# Side-chain replacements in a minibinder against a Bacteroidota sigma-70 factor

A protein surface that mixes aromatic, aliphatic and charged side chains poses a problem of balance. A binder has to cover the oily patches without stranding charges away from water, and each of its side chains has to fit the space available. The target here, a DNA-directed RNA polymerase sigma-70 factor from Bacteroidota (possibly a single domain of it), presents such a surface, built almost entirely from helices. An 83-residue minibinder lies against it through helix 1 and helix 2.

Target sequence: MLISPLEHEAENLILRFRNGDEQAFNQLFTTLYSPLCFFASRLIQNNFAAEEICQDVFFTVWKKRESFTEFKSLKAFIYISARNACMNYLDKENRKAKKMKQVAVEEMDQPHIREMIYAEVLNEIRGEIDRLPEQCAKVIKMLYEEDMKPQHVAEQLNITVSTVYNQKLRGISLLKKRLPAASIDLITVFLLFREF

Starting binder sequence: SLLEELFEELEQKNKFLRKRVEEFKKSGDKELKVEVMPIFKLAFQGYEFLIEEVEFMGMKELLEEVKKSREEIKKLKKEVEAR

Folding the sequences together gives this model.
């Protein structure tokens, strides 16, 4: 049996959350919000509309807090709710574009929008880190996966501290180019500041 | 530069934060207060990252802009907390 420490901790948070614990909600939000926004942004290609959608989803989560007994059910609810809101957004945009294009009927038969889950978002980011130039990937992993200070990274790699920072920023720039829906929140939550 | 782009992105996200704060101020709905507080936490995490990187890179003008923006958001958070 494989149960991650995060799943156990999340079950504790759900019990407190459903009882109205605002700090538990705060933790659930900061853990789940940015990945959900990334998922929504990839569906609708509009980062700001995606944020508005996701904030409304979490407003519903807070209102319905007593109905959630398991972390997996909460996670499923937010992704299903965000997907449905994204489909509604796309339908409205298609109706607006209908006056300018003759393909509106075929757009109403949009293929099934593939659902993404939290783990798939994180695995996509980890995959792109592994594809960075070797020095960039080493620096990023040493700083954030191994929690090493920049000076120690510089010493182990026999480079300057300035080069450590430059490689870090180069890696982040490449990640943003390869993950165009990635935002500073996702980067800061996952790579640079975050509890996982 | 990348750091300027990231700061602009953070400023755009703050527009939604301000919109939610205005909704809270108009309604007085305590559930809206609960909704906006974690958004402030995300914003400050972004500022911590930007200030560290901008300061190390020696971008003095951008550093002052980022710090000023952070102080505006700090004041906004205090206004929400006081209600």

All structures and binding effects here are computed, and none comes from an experiment. Each trial makes one replacement in the current lead, the best design up to that point, and is compared with it.

## 1. F to R at position 49

F49, on binder helix 2, rests against target I172 and T188. The arginine form of the binder is predicted to grip the target less tightly, and the starting design remains the current lead. The variant has no reliable pose from which to read new contacts. A likely cost is placing a charge where a nonpolar ring covered a largely hydrophobic patch.

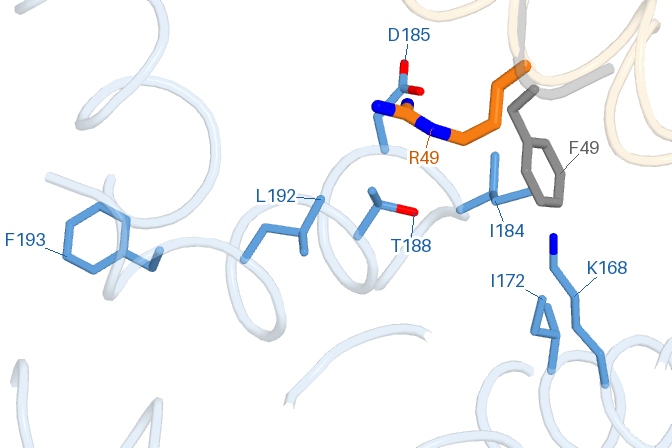
F to R at position 49, with the old side chain in gray, the new one in orange and target residues, including I172 and T188, in blue. Each close-up shows one of several predicted models, with close polar atoms joined by dashes; the text follows the consensus of the predictions, so the two can differ.

## 2. F to I at position 56

Farther along helix 2, F56 lies across target V161, S162 and Y165. With isoleucine, predicted binding holds steady versus the current lead, which keeps F56. Binder I56 touches only target Y165, suggesting that a smaller hydrophobic group against that ring can do the job without reaching V161 and S162.

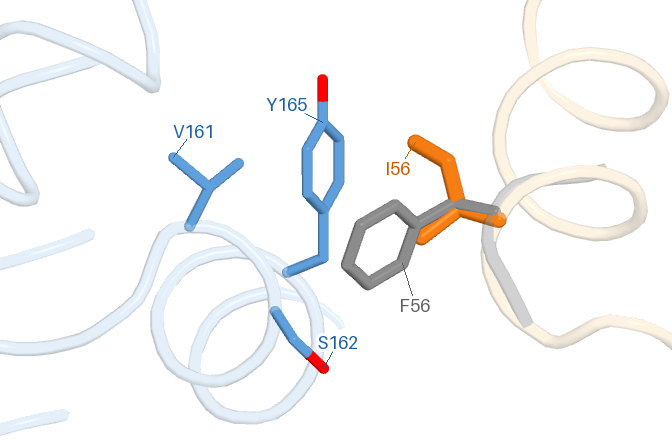
F to I at position 56, beside target V161, S162 and Y165.

## 3. E to K at position 9

E9, on helix 1, forms a salt bridge with target K176, touches S183 and I184, and hydrogen-bonds to the I184 backbone. Modelled binding with lysine worsens sharply, so E9 stays. The variant cannot be placed with confidence. Charge reversal probably turns attraction to K176 into repulsion, and lysine's ammonium group cannot accept a hydrogen bond from a backbone NH.

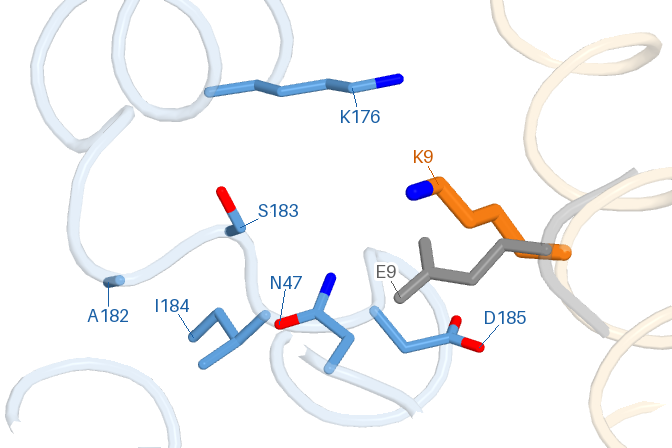
E to K at position 9, near target K176, S183 and I184.

## 4. E to D at position 53

E53, on helix 2, contacts target Y165, K168 and L169 and makes a salt bridge with K168. What follows from shortening it to aspartate is a predicted enhancement of binding, and this variant becomes the current lead. Binder D53 keeps the salt bridge and the Y165 contact but no longer packs against K168 or L169. The shorter side chain may hold the same charge in place with less flexibility to lose, though the contacts alone do not explain the gain.

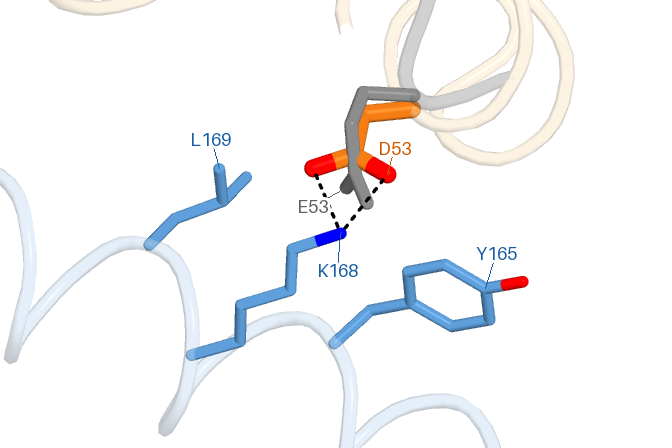
E to D at position 53, with target Y165, K168 and L169.

## 5. D to F at position 53

The newly adopted D53 sits against target Y165 and pairs with K168. The binder carrying phenylalanine instead is predicted to underperform the current lead by a wide margin, and D53 is kept. No dependable pose emerges. The ring cannot form the salt bridge and may also be too bulky, which fits the better showing of both acidic residues here.

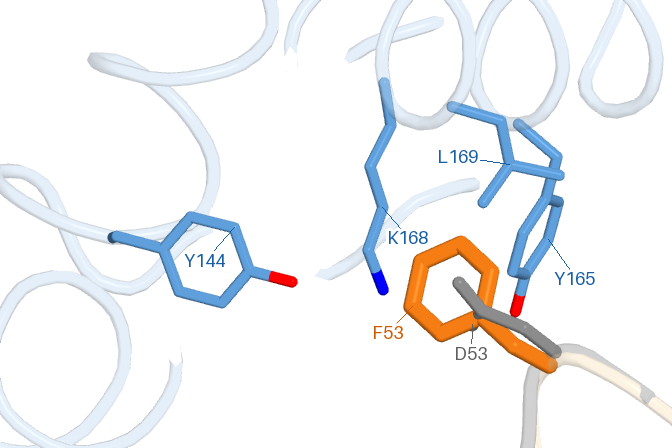
D to F at position 53, laid onto the earlier design's pose, with target Y144, Y165, K168 and L169.

## 6. I to L at position 39

I39, on helix 2, touches target F29 and Q55. If leucine is introduced, the computed verdict for binding is essentially no change, and I39 stays. Binder L39 keeps both contacts and also reaches target Y33. These isomers have similar size and hydrophobicity, so they probably fill the space about equally well.

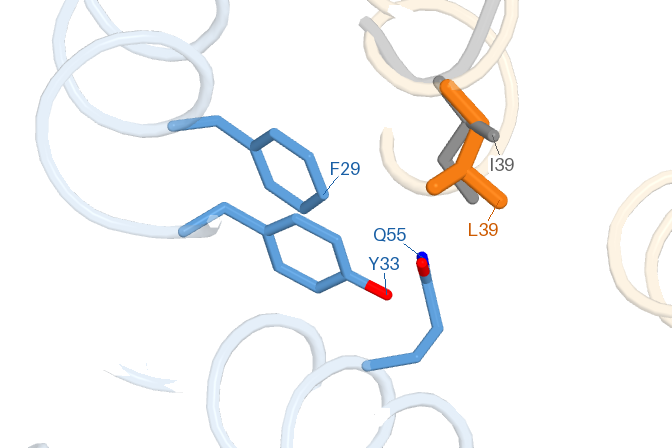
I to L at position 39, among target F29, Y33 and Q55.

## 7. E to I at position 52

In the current lead, binder E52 on helix 2 hydrogen-bonds to target Y165. The isoleucine form is expected to grip the target far less tightly and is set aside. Its placement is uncertain, but the isoleucine side chain has no way to accept a bond from the tyrosine hydroxyl, a plausible source of the loss.

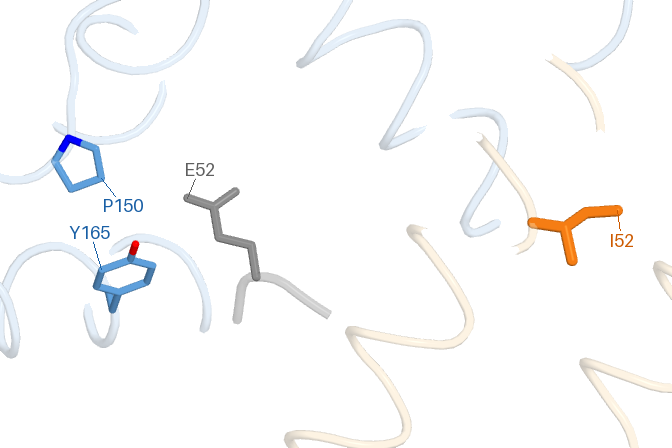
E to I at position 52, laid onto the earlier design's pose, with target P150 and Y165.

## 8. P to F at position 38

P38, on helix 2, nestles against target F25, N26 and F29. With phenylalanine, predicted binding deteriorates versus the current lead, so proline remains. The new contacts cannot be assigned reliably. Although its neighbours on the target include aromatic rings, this position may lie too close to the surface to hold a large side chain.

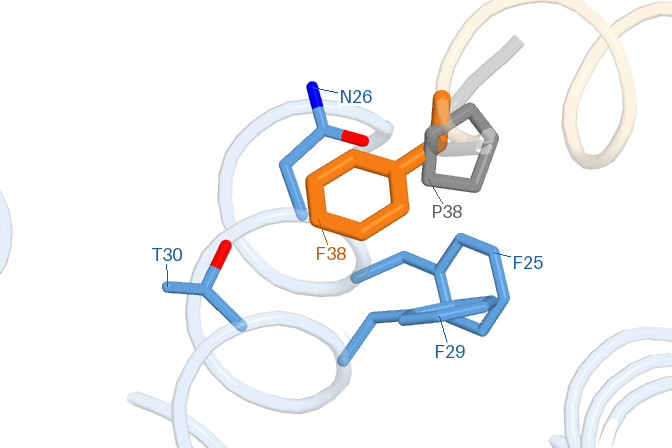
P to F at position 38, facing target F25, N26, F29 and T30.

## 9. K to Y at position 13

K13, on helix 1, lies against target E51 and D185 and forms salt bridges with both. Computed binding with tyrosine worsens greatly, and K13 is retained. There is no trustworthy pose for the variant. A neutral ring presumably leaves these target carboxylates without the positive partner that linked them.

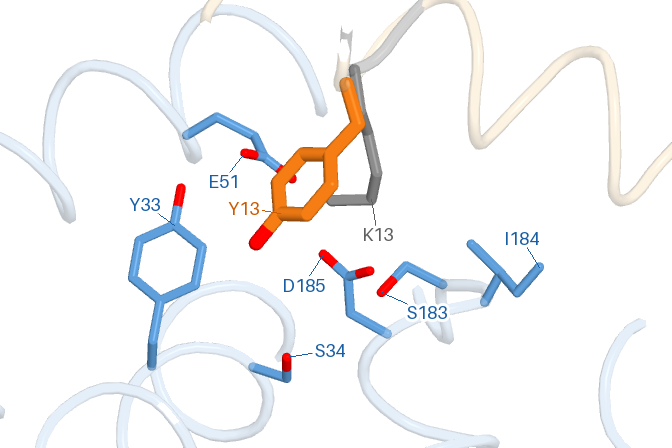
K to Y at position 13, laid onto the earlier design's pose, near target E51, I184 and D185.

## 10. E to W at position 52

Tryptophan takes the place of binder E52, the hydrogen-bond partner of target Y165. What follows is a large predicted impairment of binding, and the current lead is unchanged. The bound arrangement is again unclear. Since isoleucine and tryptophan both fare poorly despite their different shapes, the loss of the carboxylate is a likelier cause than bulk alone.

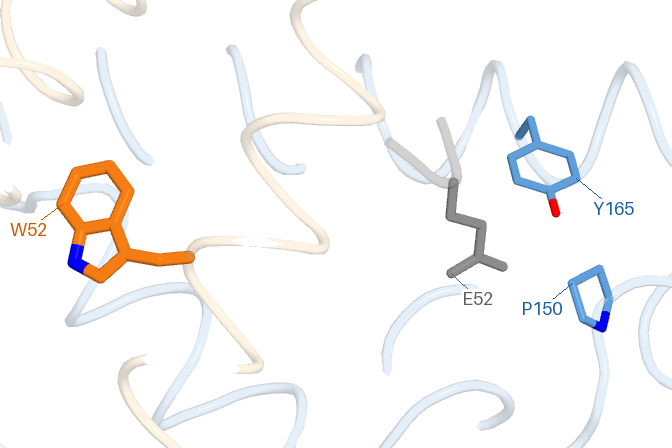
E to W at position 52, laid onto the earlier design's pose, with target P150 and Y165.

## 11. L to E at position 42

L42, on helix 2, sits against target F29, T30 and Y33. The binder carrying glutamate here falls far short of the current lead in predicted binding, so L42 stays. No convincing pose is found. Burying a carboxylate against this aromatic patch would probably strip away its water with little compensation, while giving up leucine's hydrophobic contact.

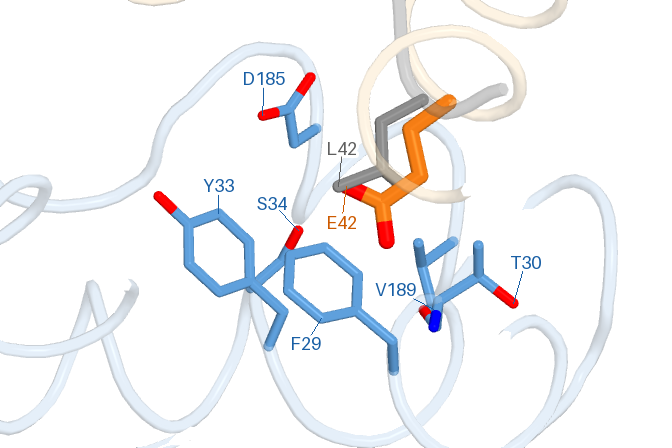
L to E at position 42, near target F29, T30, Y33 and D185.

## 12. K to H at position 13

Binder K13 still bridges target E51 and D185. If histidine is introduced, the predicted verdict for binding is impairment, and lysine is kept. The histidine's contacts are uncertain. It is shorter than lysine and mostly uncharged at neutral pH, so this result and the tyrosine one both point to a need for positive charge on a long side chain.

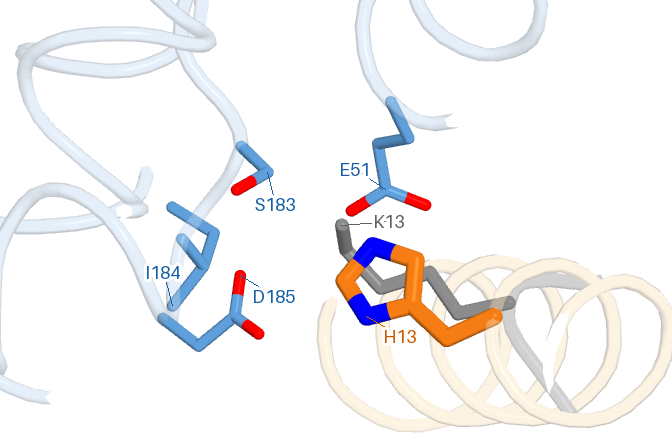
K to H at position 13, with target E51, S183, I184 and D185.

## 13. F to K at position 56

Binder F56 covers target V161, S162 and Y165. The lysine form is modelled as gripping the target less tightly and is not carried forward. Binder K56 touches only Y165, just as the tolerated isoleucine does. The penalty therefore seems to come from setting a charged, flexible group on this patch, more than from the smaller footprint.

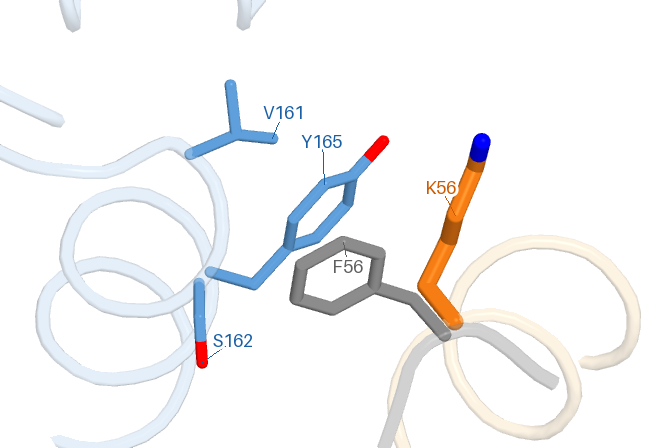
F to K at position 56, beside target V161, S162 and Y165.

## 14. F to I at position 16

F16, on helix 1, contacts target F48, E51 and E52. With isoleucine, predicted binding improves greatly over the current lead, and the variant takes over, carrying D53 with it.

Binder I16 still touches target F48 and E51. Elsewhere, binder R20 shifts its hydrogen bond from the side chain of target Q55 to its backbone, binder E35 meets that same glutamine, and binder F49 reaches target L191. Binder E31 loses a hydrogen bond to target W62. The smaller side chain may let both helices settle more favorably, although no single contact accounts for so large a gain.

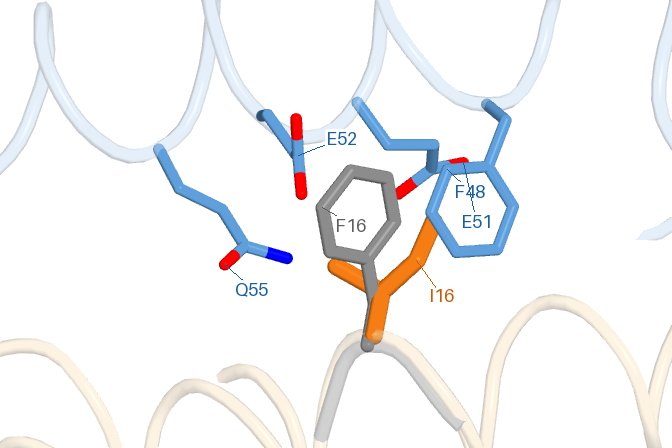
F to I at position 16, with target F48, E51, E52 and Q55.

## 15. R to K at position 20

R20, on helix 1, leans on target Q55, hydrogen-bonds to its backbone and makes a salt bridge with D56. Expected binding with lysine worsens, so R20 stays.

Binder K20 keeps the salt bridge and the Q55 contact but lacks the hydrogen bond. Binder I16 gains contact with target E52, while binder E35 and F49 part from target Q55 and I184, respectively. Charge alone appears insufficient, perhaps because arginine's broad guanidinium group can engage several acceptors at once.

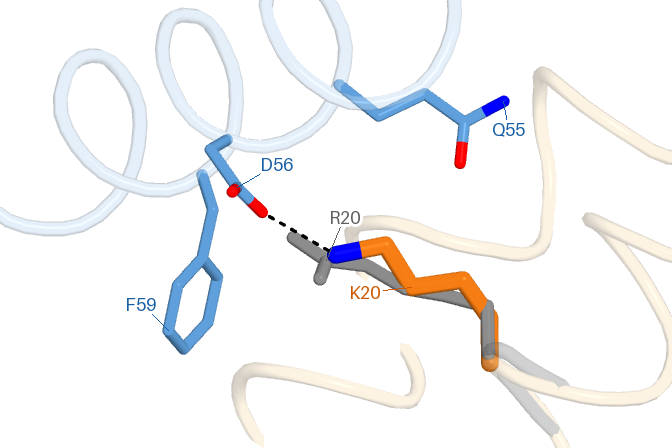
R to K at position 20, near target Q55, D56 and F59.

## 16. E to L at position 35

E35, on helix 2, lies against target Q55 and F59. What follows from replacing it with leucine is an enhancement of computed binding, and L35 joins I16 and D53 in the current lead.

Binder L35 contacts target F58 and F59. On helix 1, binder L6 trades target K176 for S183. Binder E9 trades packing against target I184 for A182 and gains a hydrogen bond to the S183 backbone, while binder R20 loses its bond to the target Q55 backbone. Leucine probably suits the aromatic surface better than a carboxylate does. It also removes a negative charge that sits close to target D56 in the starting design.

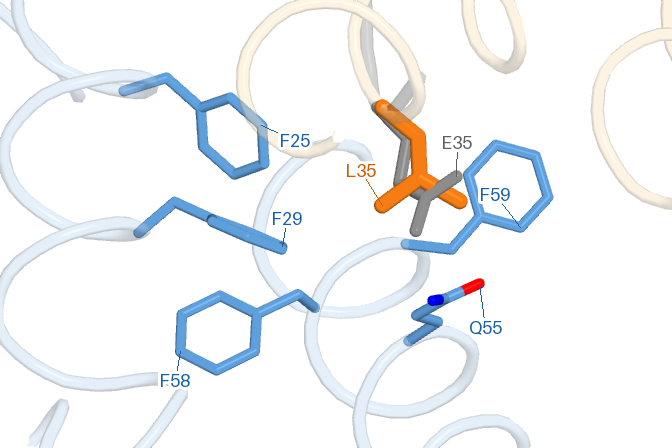
E to L at position 35, near target Q55, F58 and F59.

## 17. K to H at position 41

K41, on helix 2, touches target T30. The binder carrying histidine roughly matches the current lead in predicted binding, and K41 is kept.

Binder H41 only grazes T30. Binder L6 moves back from target S183 to K176, binder L50 meets target I184, and binder E9 gives up its contact with target A182 and its bond to the S183 backbone. The side chain at position 41 seems to contribute little.

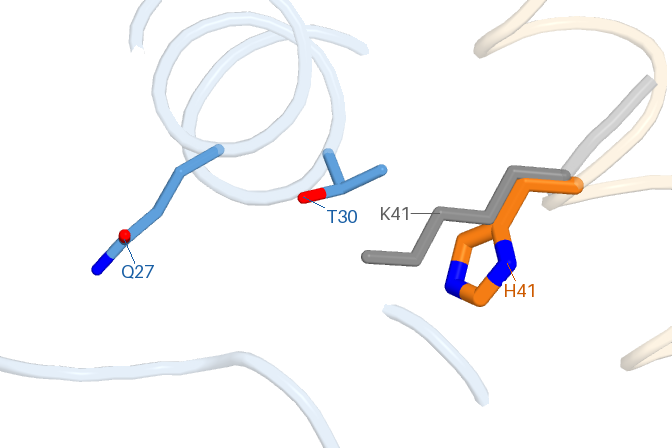
K to H at position 41, beside target Q27 and T30.

## 18. I to Y at position 39

Binder I39 rests on target F29 and Q55. If tyrosine is introduced, the modelled verdict for binding is impairment, so isoleucine remains.

Binder Y39 keeps those contacts, reaches target Y33 and hydrogen-bonds to target E51. Binder L2, E9 and Q45 gain contacts with target K176, I184 and L191, respectively, while binder L6 leaves target S183 and E9 loses its links to A182 and the S183 backbone. The added contacts do not explain the outcome. Since leucine also reaches Y33 without penalty, tyrosine's bulk or the burial of its hydroxyl may be responsible.

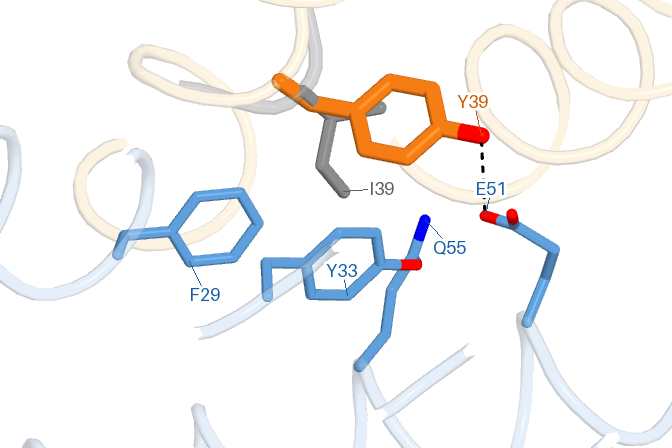
I to Y at position 39, among target F29, Y33, E51 and Q55.

## The final design and what the target wants

The best design is the one from trial 16. It combines E to D at position 53, F to I at position 16 and E to L at position 35. It is predicted to bind far better than the start, and its interface is modelled with confidence.

Final binder sequence: SLLEELFEELEQKNKILRKRVEEFKKSGDKELKVLVMPIFKLAFQGYEFLIEDVEFMGMKELLEEVKKSREEIKKLKKEVEAR

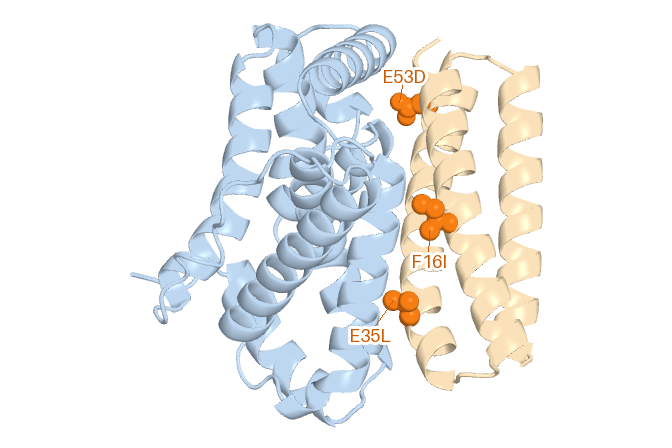
The whole final complex, with the target in pale blue, the binder in pale orange and the side chains that differ from the start as orange spheres.

On helix 1, the predictions favor well-matched charges: glutamate at position 9 for target K176 and the nearby backbone, lysine at 13 for target E51 and D185, and arginine at 20 for target Q55 and D56. At 16, beside target F48, they strongly prefer isoleucine to the larger phenylalanine.

Along helix 2, they favor nonaromatic, nonpolar side chains against the target's aromatic patch of F25, F29, Y33, F58 and F59. That means leucine at 35, a compact proline at 38, isoleucine or leucine at 39, and leucine at 42. Farther on, they favor phenylalanine at 49 against target I172, glutamate at 52 to hydrogen-bond with target Y165, aspartate at 53 to pair with target K168, and a hydrophobic residue at 56. Position 41 accepts lysine or histidine.

The predictions argue against charges at binder positions 35, 42, 49 and 56, large rings at 16, 38 and 39, and neutralizing or reversing the charges as tried at 9, 13, 52 and 53. They reward a side chain whose size and polarity suit its patch of the target more consistently than one that simply touches more of it.